# Fitting an antibody to a bacterial PaaI family thioesterase

The binder, an antibody Fv, covers a stretch of β-strands on a bacterial PaaI family thioesterase, along with nearby loops and the edge of a helix. This surface mixes charged and hydrophobic side chains.

Target sequence: MARLNPQHIEAVIALINRGPFFEHLSMRVLELGPAHSLVEMEVGRKHLTPFGGLHGGAYAAVIDTAAYWSAYADLAEGVGLTTLDLRVDFLAPFQAGKIRVQGRCLRKGRTICLTEATAFDSENRQLAHGISKLMVLKKAQSIEDAVAFLGSAPLPPKFL

Starting design: VH: EVQLVESGAEVKKPGSSVKVSCKASGGTFSSLVLSWVRQAPGQGLEWMGRIFIILDYTRYAQKFQGRVTITADESTSTAYMELSSLRSEDTAVYYCARLFALQLNYDGDYWGQGTTVTVSS VL: QSALTQPASVSGSLGQSVTISCTGTSSGGETVVADSWYQQHPGKAPNLMIYDTVRPSGVSNRFSGSKSGNTASLTISGLQAEDEADYYCSSLAPPARIVFGGGTKLTVL

Predicted starting complex, target first:
């Protein structure tokens, strides 16, 4: 197998962190690699329900992101992903501060990736857990589509 | 509780290489994310890079890219940092560390005792 | 120069409070904000005092962290002689790299 190019991964992280939904939620990808991602969200007032707790949809957004990008590094160049489902179990309340979410790709099939993600607070308490299935897309939603949408220089090759 | 023990002090000539070891105990070695951090005399801390051991996945600080190699040997529970083409400004204490910011668990940070590397002619 | 800027030194009297600032810089659209604070006594490895605004187990409640915008602050109340040390802020910046501030020498008068 070809080796993953660290410069490609660095460029992808820089690119996707300019995404409008990432900016809207104060969310960023901190790392992605083989079967792995790390995502952070800075929770503030805009993320809260009328009852003052972190909105379940905001939990779902950061968990979805971590699950999705945990599958990226292992894809062939030019191949994309789309989310088929997402299930989230909410385990503890949260109101403000950093959430750190670790994504894992549990199984990379030819067509379907099974992924999970777990959210932690700054005290390492488990806040939420999610499972997601992603469909591999051979002709759409590749990282090159993000380059075109967000505007950047061509990425370094994904594999060496 | 993880403990990190580094190899002993080294004196090296300019242009040579040094390989510092970091032996871990008290946990599952393959699950660690280990960093190397150095500190020149009277200077601040400088992160050099890290390895996700189970993934064999490394990332280096740009300043050290091309001169540093971080590896791990699961059979001996030991990580290594090799720095090549040494110069006098590489004289420093070299720490291995498991930094909380890089690995979310409940144990906090763990630091080796530091390895003094002196580069002189 | 580091993307995290700390004062070179600060001082305070026994029993007083001192605050050490750490300001991140933006470069090319990237913003660095400190998430950690370390204490280092001479000849010893650094010790994590604050992650985000949370104290790890075993750290005195005299130490507290806060942040506003790009600036993180470490506040030490009830200064004691053993608080005299070097203090470093740090940040985990994408792509998963650690940046340290230049360090602040705290002198207890």

The structures and binding effects that follow, however plausible, are computed rather than measured. Numbering runs sequentially along each chain, without an antibody scheme.

## The heavy chain's second loop and its partners

Heavy-chain Leu55, in CDR-H2, rests against target His36. Is the Leu55Tyr candidate predicted to outperform the starting design at binding?

Result: Yes, and it becomes the running best. Tyrosine keeps the contact, and heavy-chain Tyr57 now reaches target His36 too, suggesting a snugger fit for the loop.

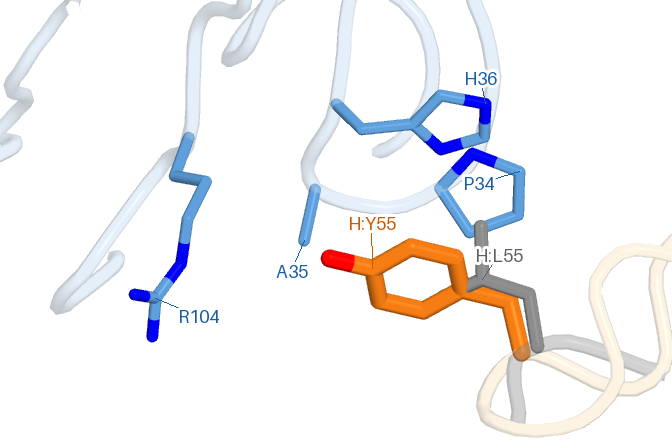
Heavy-chain Leu55Tyr beside target Pro34, Ala35 and His36, with the old side chain gray, the new one orange and target residues blue. These views use one predicted model apiece and draw its polar contacts as dashes; only those that persist from model to model count as bonds in the text.

Heavy-chain Phe52 also lies against target His36, while light-chain Ala93, in CDR-L3, has no lasting contact. Do Phe52Ile and Ala93Gln undermine what the running best does well?

Result: No, they build on its predicted binding, and both are kept. Isoleucine still meets target His36, and glutamine grazes target Arg28. Neither contact clearly explains the gain.

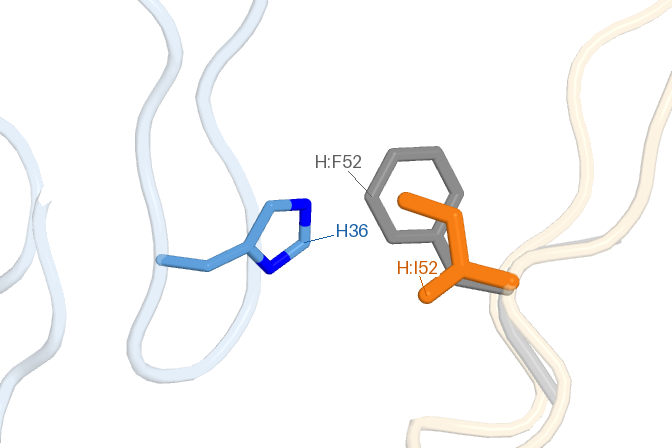
Heavy-chain Phe52Ile beside target His36.

Heavy-chain Tyr55 covers target Ala35 and His36, heavy-chain Tyr106 in CDR-H3 brushes target Asn124, and light-chain Val54 in CDR-L2 meets target Ser122 and Glu123. What do Tyr55Ala, Tyr106Thr and Val54Leu mean for target engagement?

Result: Far weaker predicted engagement, so none is kept. The antibody cannot be placed reliably, and the cause cannot be assigned to any one substitution.

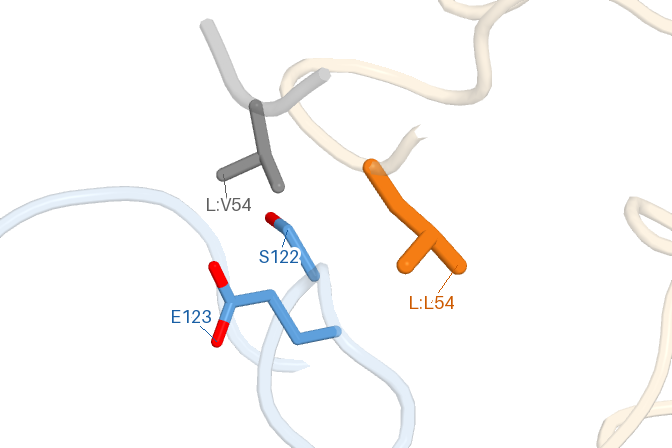
Light-chain Val54Leu beside target Ser122 and Glu123.

## Around target Glu31 and Glu10

Heavy-chain Arg50 forms a salt bridge with target Glu31. Heavy-chain Tyr106 skims target Asn124, as light-chain Thr31 in CDR-L1 skims target Arg28. Does a candidate with Arg50Asn, Tyr106Thr and Thr31Lys outperform the running best?

Result: No, its predicted binding is far worse, and it is dropped. The new threonine's backbone hydrogen-bonds to target Asn124, but asparagine and lysine find no stable partner. The lost salt bridge is a plausible cause, though it is not tested alone.

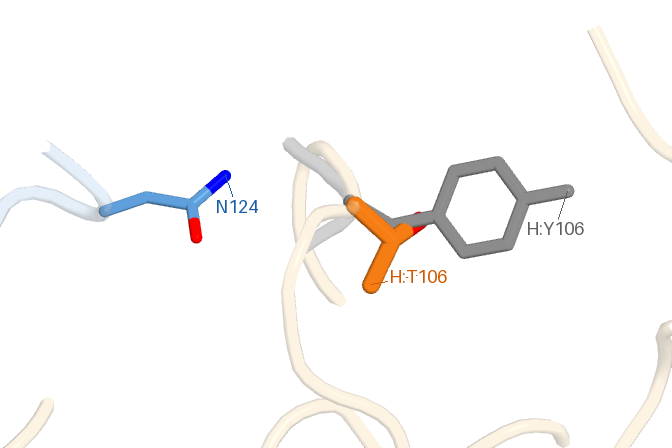
Heavy-chain Tyr106Thr beside target Asn124.

Heavy-chain Tyr57 hydrogen-bonds to the backbone of target Leu32 and covers target Gly33, Pro34 and His36. Light-chain Ala96 pairs backbones with target Leu30 and touches target Glu31, while light-chain Arg97 bridges to target Glu10. Do Tyr57Arg, Ala96Val and Arg97Tyr undermine the running best?

Result: Yes, predicted binding suffers badly, and all are discarded. No dependable arrangement emerges, perhaps because ring packing, backbone pairing and a salt bridge are disturbed together.

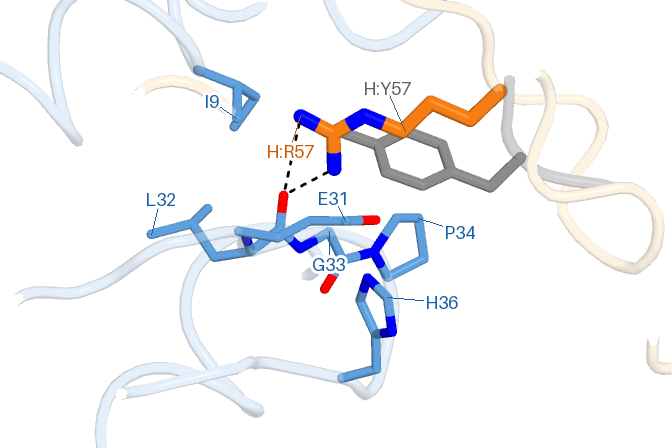
Heavy-chain Tyr57Arg beside target Leu32, Gly33, Pro34 and His36.

Heavy-chain Arg59 also forms a salt bridge with target Glu31, which light-chain Ala96 touches while bonding to target Leu30. How do Arg59Lys and Ala96Tyr affect engagement?

Result: It is predicted to be far weaker, and the running best stands. The modelled complex is uncertain. Since lysine preserves the charge, crowding by tyrosine is a reasonable suspicion, although lysine's shorter reach could matter too.

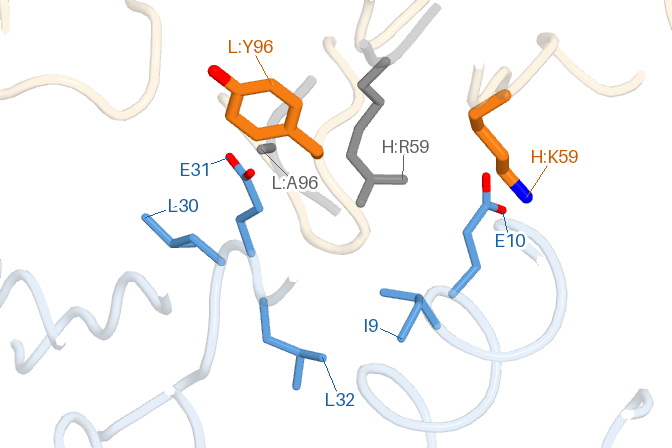
Light-chain Ala96Tyr and heavy-chain Arg59Lys beside target Glu10, Leu30 and Glu31.

## Across the strands and their flanking loops

Heavy-chain Phe100, in CDR-H3, leans on target Asn124. Does Phe100Lys outperform the running best?

Result: Yes, predicted binding improves, and lysine is carried forward. It hydrogen-bonds to target Asn124, a polar loop residue that probably prefers this partner to a nonpolar ring. Elsewhere, light-chain Asp35 gains a salt bridge with target Lys98, and heavy-chain Ala101 loses its backbone hydrogen bond to target Arg100.

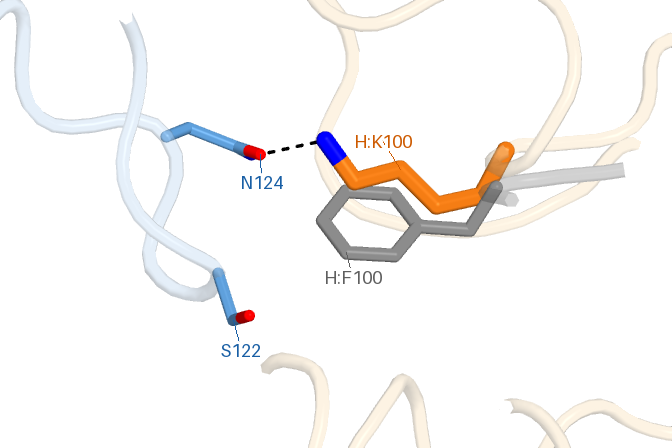
Heavy-chain Phe100Lys beside target Ser122 and Asn124.

Light-chain Leu92, in CDR-L3, sits against target Leu30 and Arg100. Does Leu92Tyr undermine the running best?

Result: Yes, severely in the prediction, so leucine stays. Tyrosine touches target Leu30 and Leu38 and hydrogen-bonds to the former's backbone. Although other contacts appear, heavy-chain Lys100 and Tyr106 lose their bonds to target Asn124, suggesting that the larger ring shifts the antibody.

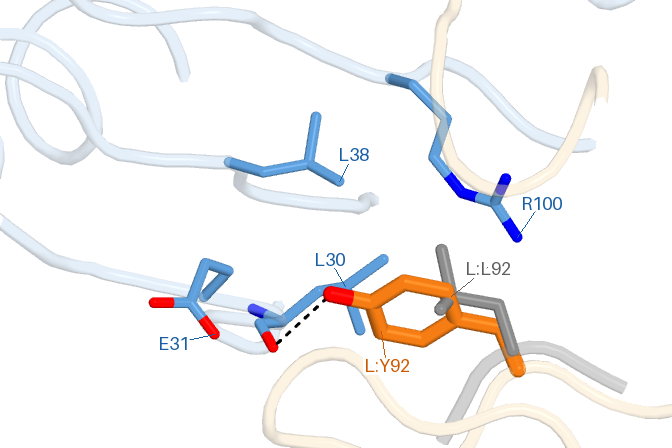
Light-chain Leu92Tyr beside target Leu30, Leu38 and Arg100.

Heavy-chain Tyr55 lies over target Ala35 and His36. What follows for engagement from Tyr55Thr?

Result: Little predicted change, and tyrosine is retained. Threonine only grazes target Pro34, while light-chain Pro94 picks up target Arg28. Despite tyrosine's earlier advantage over leucine, an aromatic ring seems dispensable here.

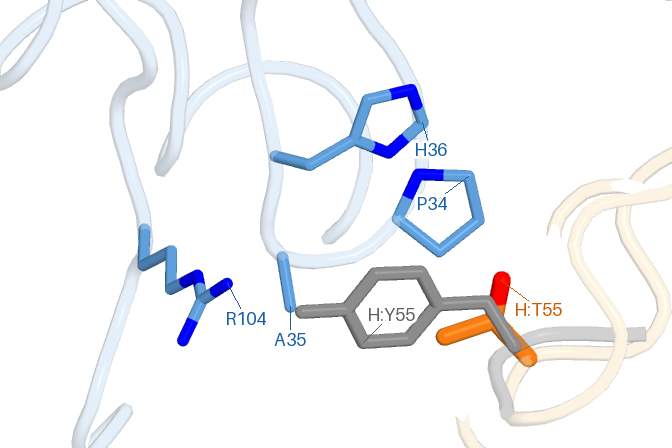
Heavy-chain Tyr55Thr beside target Pro34, Ala35 and His36.

## The light chain's third loop and its partners

Light-chain Pro94 rests on target Leu30. Does Pro94Tyr outperform the running best?

Result: No, it is predicted to underperform and is set aside. Tyrosine reaches target Ile13, Ala14, Arg28 and Leu30, and heavy-chain Arg59 gains a bridge to target Glu10. However, heavy-chain Tyr106 loses its bond to target Asn124, and light-chain Lys67 its bridge to target Glu42. Bulk here may disturb the wider fit.

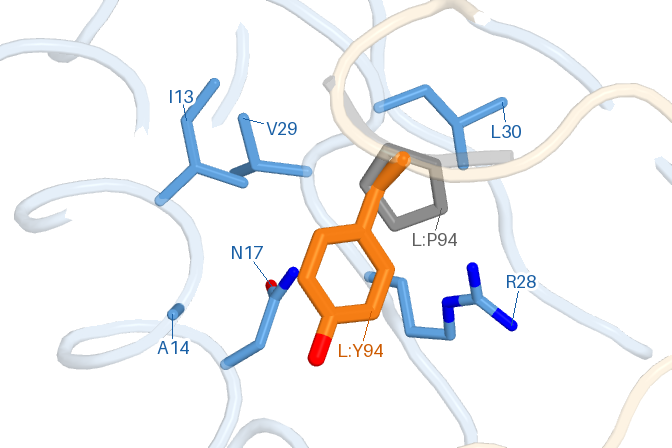
Light-chain Pro94Tyr beside target Ile13, Ala14, Arg28 and Leu30.

Light-chain Tyr51, in the framework, hydrogen-bonds to target Arg100 and touches target Ser122. Light-chain Leu92 meets that same arginine and target Leu30. Do Tyr51Arg and Leu92Tyr undermine the running best?

Result: Yes, predicted binding falls sharply, and neither is kept. The antibody has no convincing placement. Leu92Tyr is already damaging alone, so any added repulsion between the arginines remains conjecture.

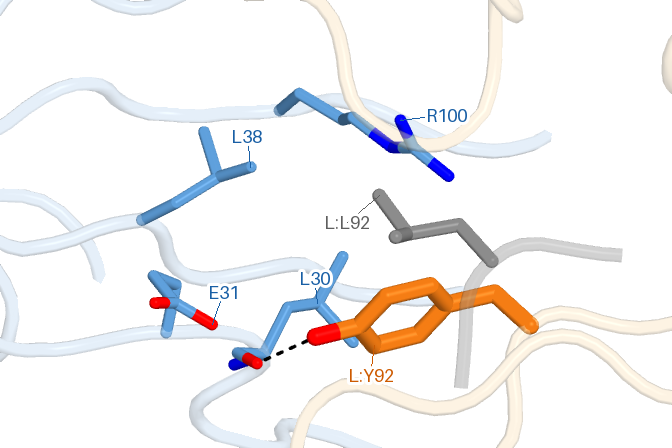
Light-chain Leu92Tyr beside target Leu30, Glu31, Leu38 and Arg100.

What happens to engagement with light-chain Pro94Trp, which replaces the proline lying on target Leu30?

Result: It is predicted to weaken greatly, and proline stays. No trustworthy complex is obtained. Taken with tyrosine, this suggests that large rings fit poorly between the target's helix and strand.

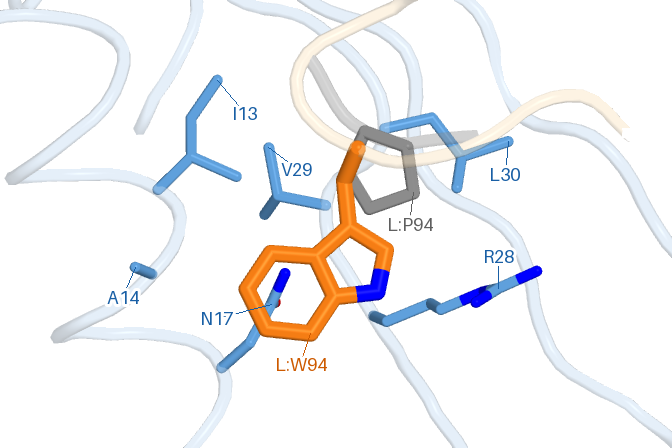
Light-chain Pro94Trp beside target Ile13, Asn17, Arg28 and Leu30.

Heavy-chain Ile52 contacts target His36, and heavy-chain Ala101 just reaches target Arg100. Does a candidate with Ile52Phe and Ala101Gly outperform the running best?

Result: No, they are predicted to perform alike, so nothing changes. Phenylalanine meets target His36, and glycine brushes target Leu38 and Arg100. Heavy-chain Leu104 gains target Val101 and Gln102, possibly offsetting the bridge lost between heavy-chain Arg59 and target Glu31.

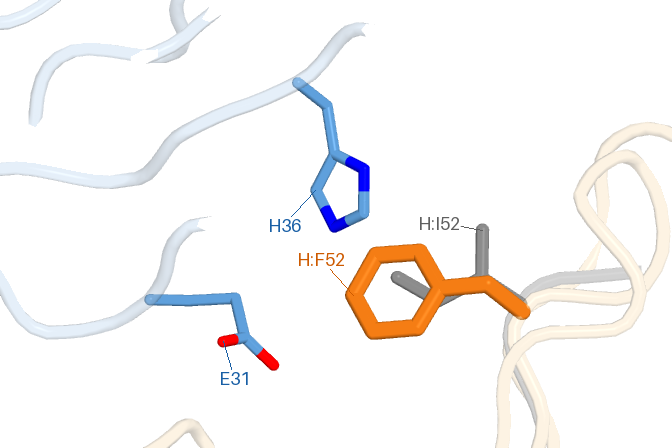
Heavy-chain Ile52Phe beside target Glu31 and His36.

Light-chain Pro95 sits against target Glu10 on the helix. Does Pro95Lys undermine the running best?

Result: Yes, predicted binding is far worse, and lysine is rejected. It touches target Glu10 and Ile13 and pairs backbones with target Leu30, but forms no salt bridge. Amid gains elsewhere, light-chain Asp35 loses its bridge to target Lys98. The contacts hardly explain so large a drop; proline may help shape the loop.

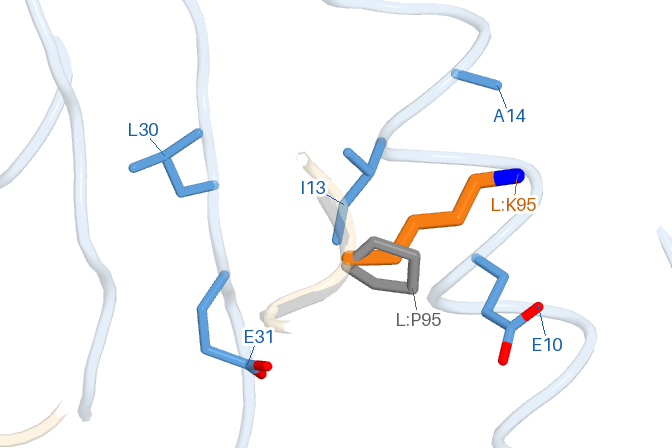
Light-chain Pro95Lys beside target Glu10, Ile13 and Leu30.

Heavy-chain Tyr106 bonds through its backbone to target Asn124, light-chain Thr31 grazes target Arg28, and light-chain Pro94 touches target Leu30. What do Tyr106Ser, Thr31Tyr and Pro94Ser mean for engagement?

Result: Stronger predicted engagement, and all are kept. The first two preserve their contacts. Light-chain Ser94 hydrogen-bonds to target Asn17 and the backbone of target Val29, while touching target Arg28 and Leu30. Heavy-chain Arg59 adds a bridge to target Glu10, and heavy-chain Leu104 reaches target Val101 and Gln102. A small polar residue plausibly suits the space between helix and strand, but the gain belongs to the combination.

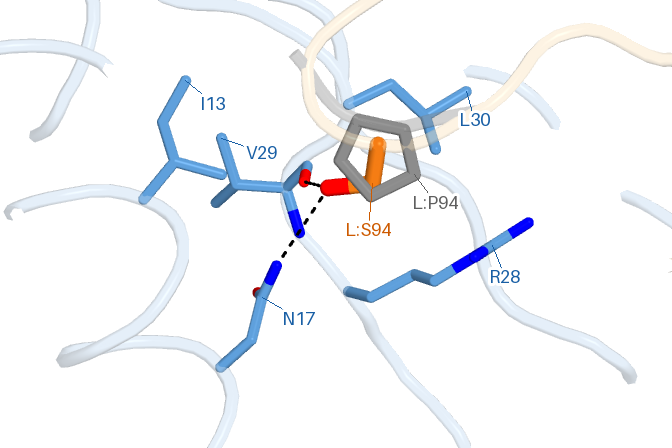
Light-chain Pro94Ser beside target Asn17, Arg28, Val29 and Leu30.

## The whole interface

This candidate is the overall best, with far better predicted binding than the start. It carries heavy-chain Phe52Ile, Leu55Tyr, Phe100Lys and Tyr106Ser, with light-chain Thr31Tyr, Ala93Gln and Pro94Ser.

Final design: VH: EVQLVESGAEVKKPGSSVKVSCKASGGTFSSLVLSWVRQAPGQGLEWMGRIIIIYDYTRYAQKFQGRVTITADESTSTAYMELSSLRSEDTAVYYCARLKALQLNSDGDYWGQGTTVTVSS VL: QSALTQPASVSGSLGQSVTISCTGTSSGGEYVVADSWYQQHPGKAPNLMIYDTVRPSGVSNRFSGSKSGNTASLTISGLQAEDEADYYCSSLQSPARIVFGGGTKLTVL

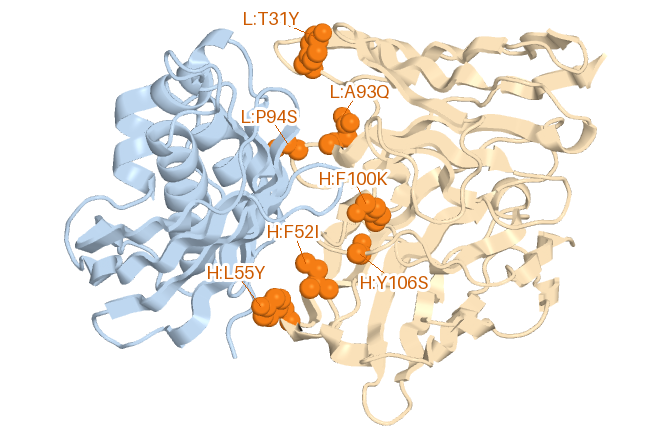
The final complex, with the target pale blue, the binder pale orange and side chains that differ from the start as orange spheres.

What does this target want? On the heavy chain, the predictions favor keeping Arg50 and Arg59 opposite target Glu31 and Tyr57 along the neighboring strand and loop, though these are only tested in combinations. Heavy-chain position 100 favors hydrogen-bonding lysine over phenylalanine, while positions 52 and 55 allow some variety.

On the light chain, the predictions favor a compact CDR-L3 around target Leu30: leucine at 92, proline at 95, and probably small, polar serine at 94 and alanine at 96. They argue against large aromatic rings at light-chain 92 and 94 and lysine at 95, even when these add contacts.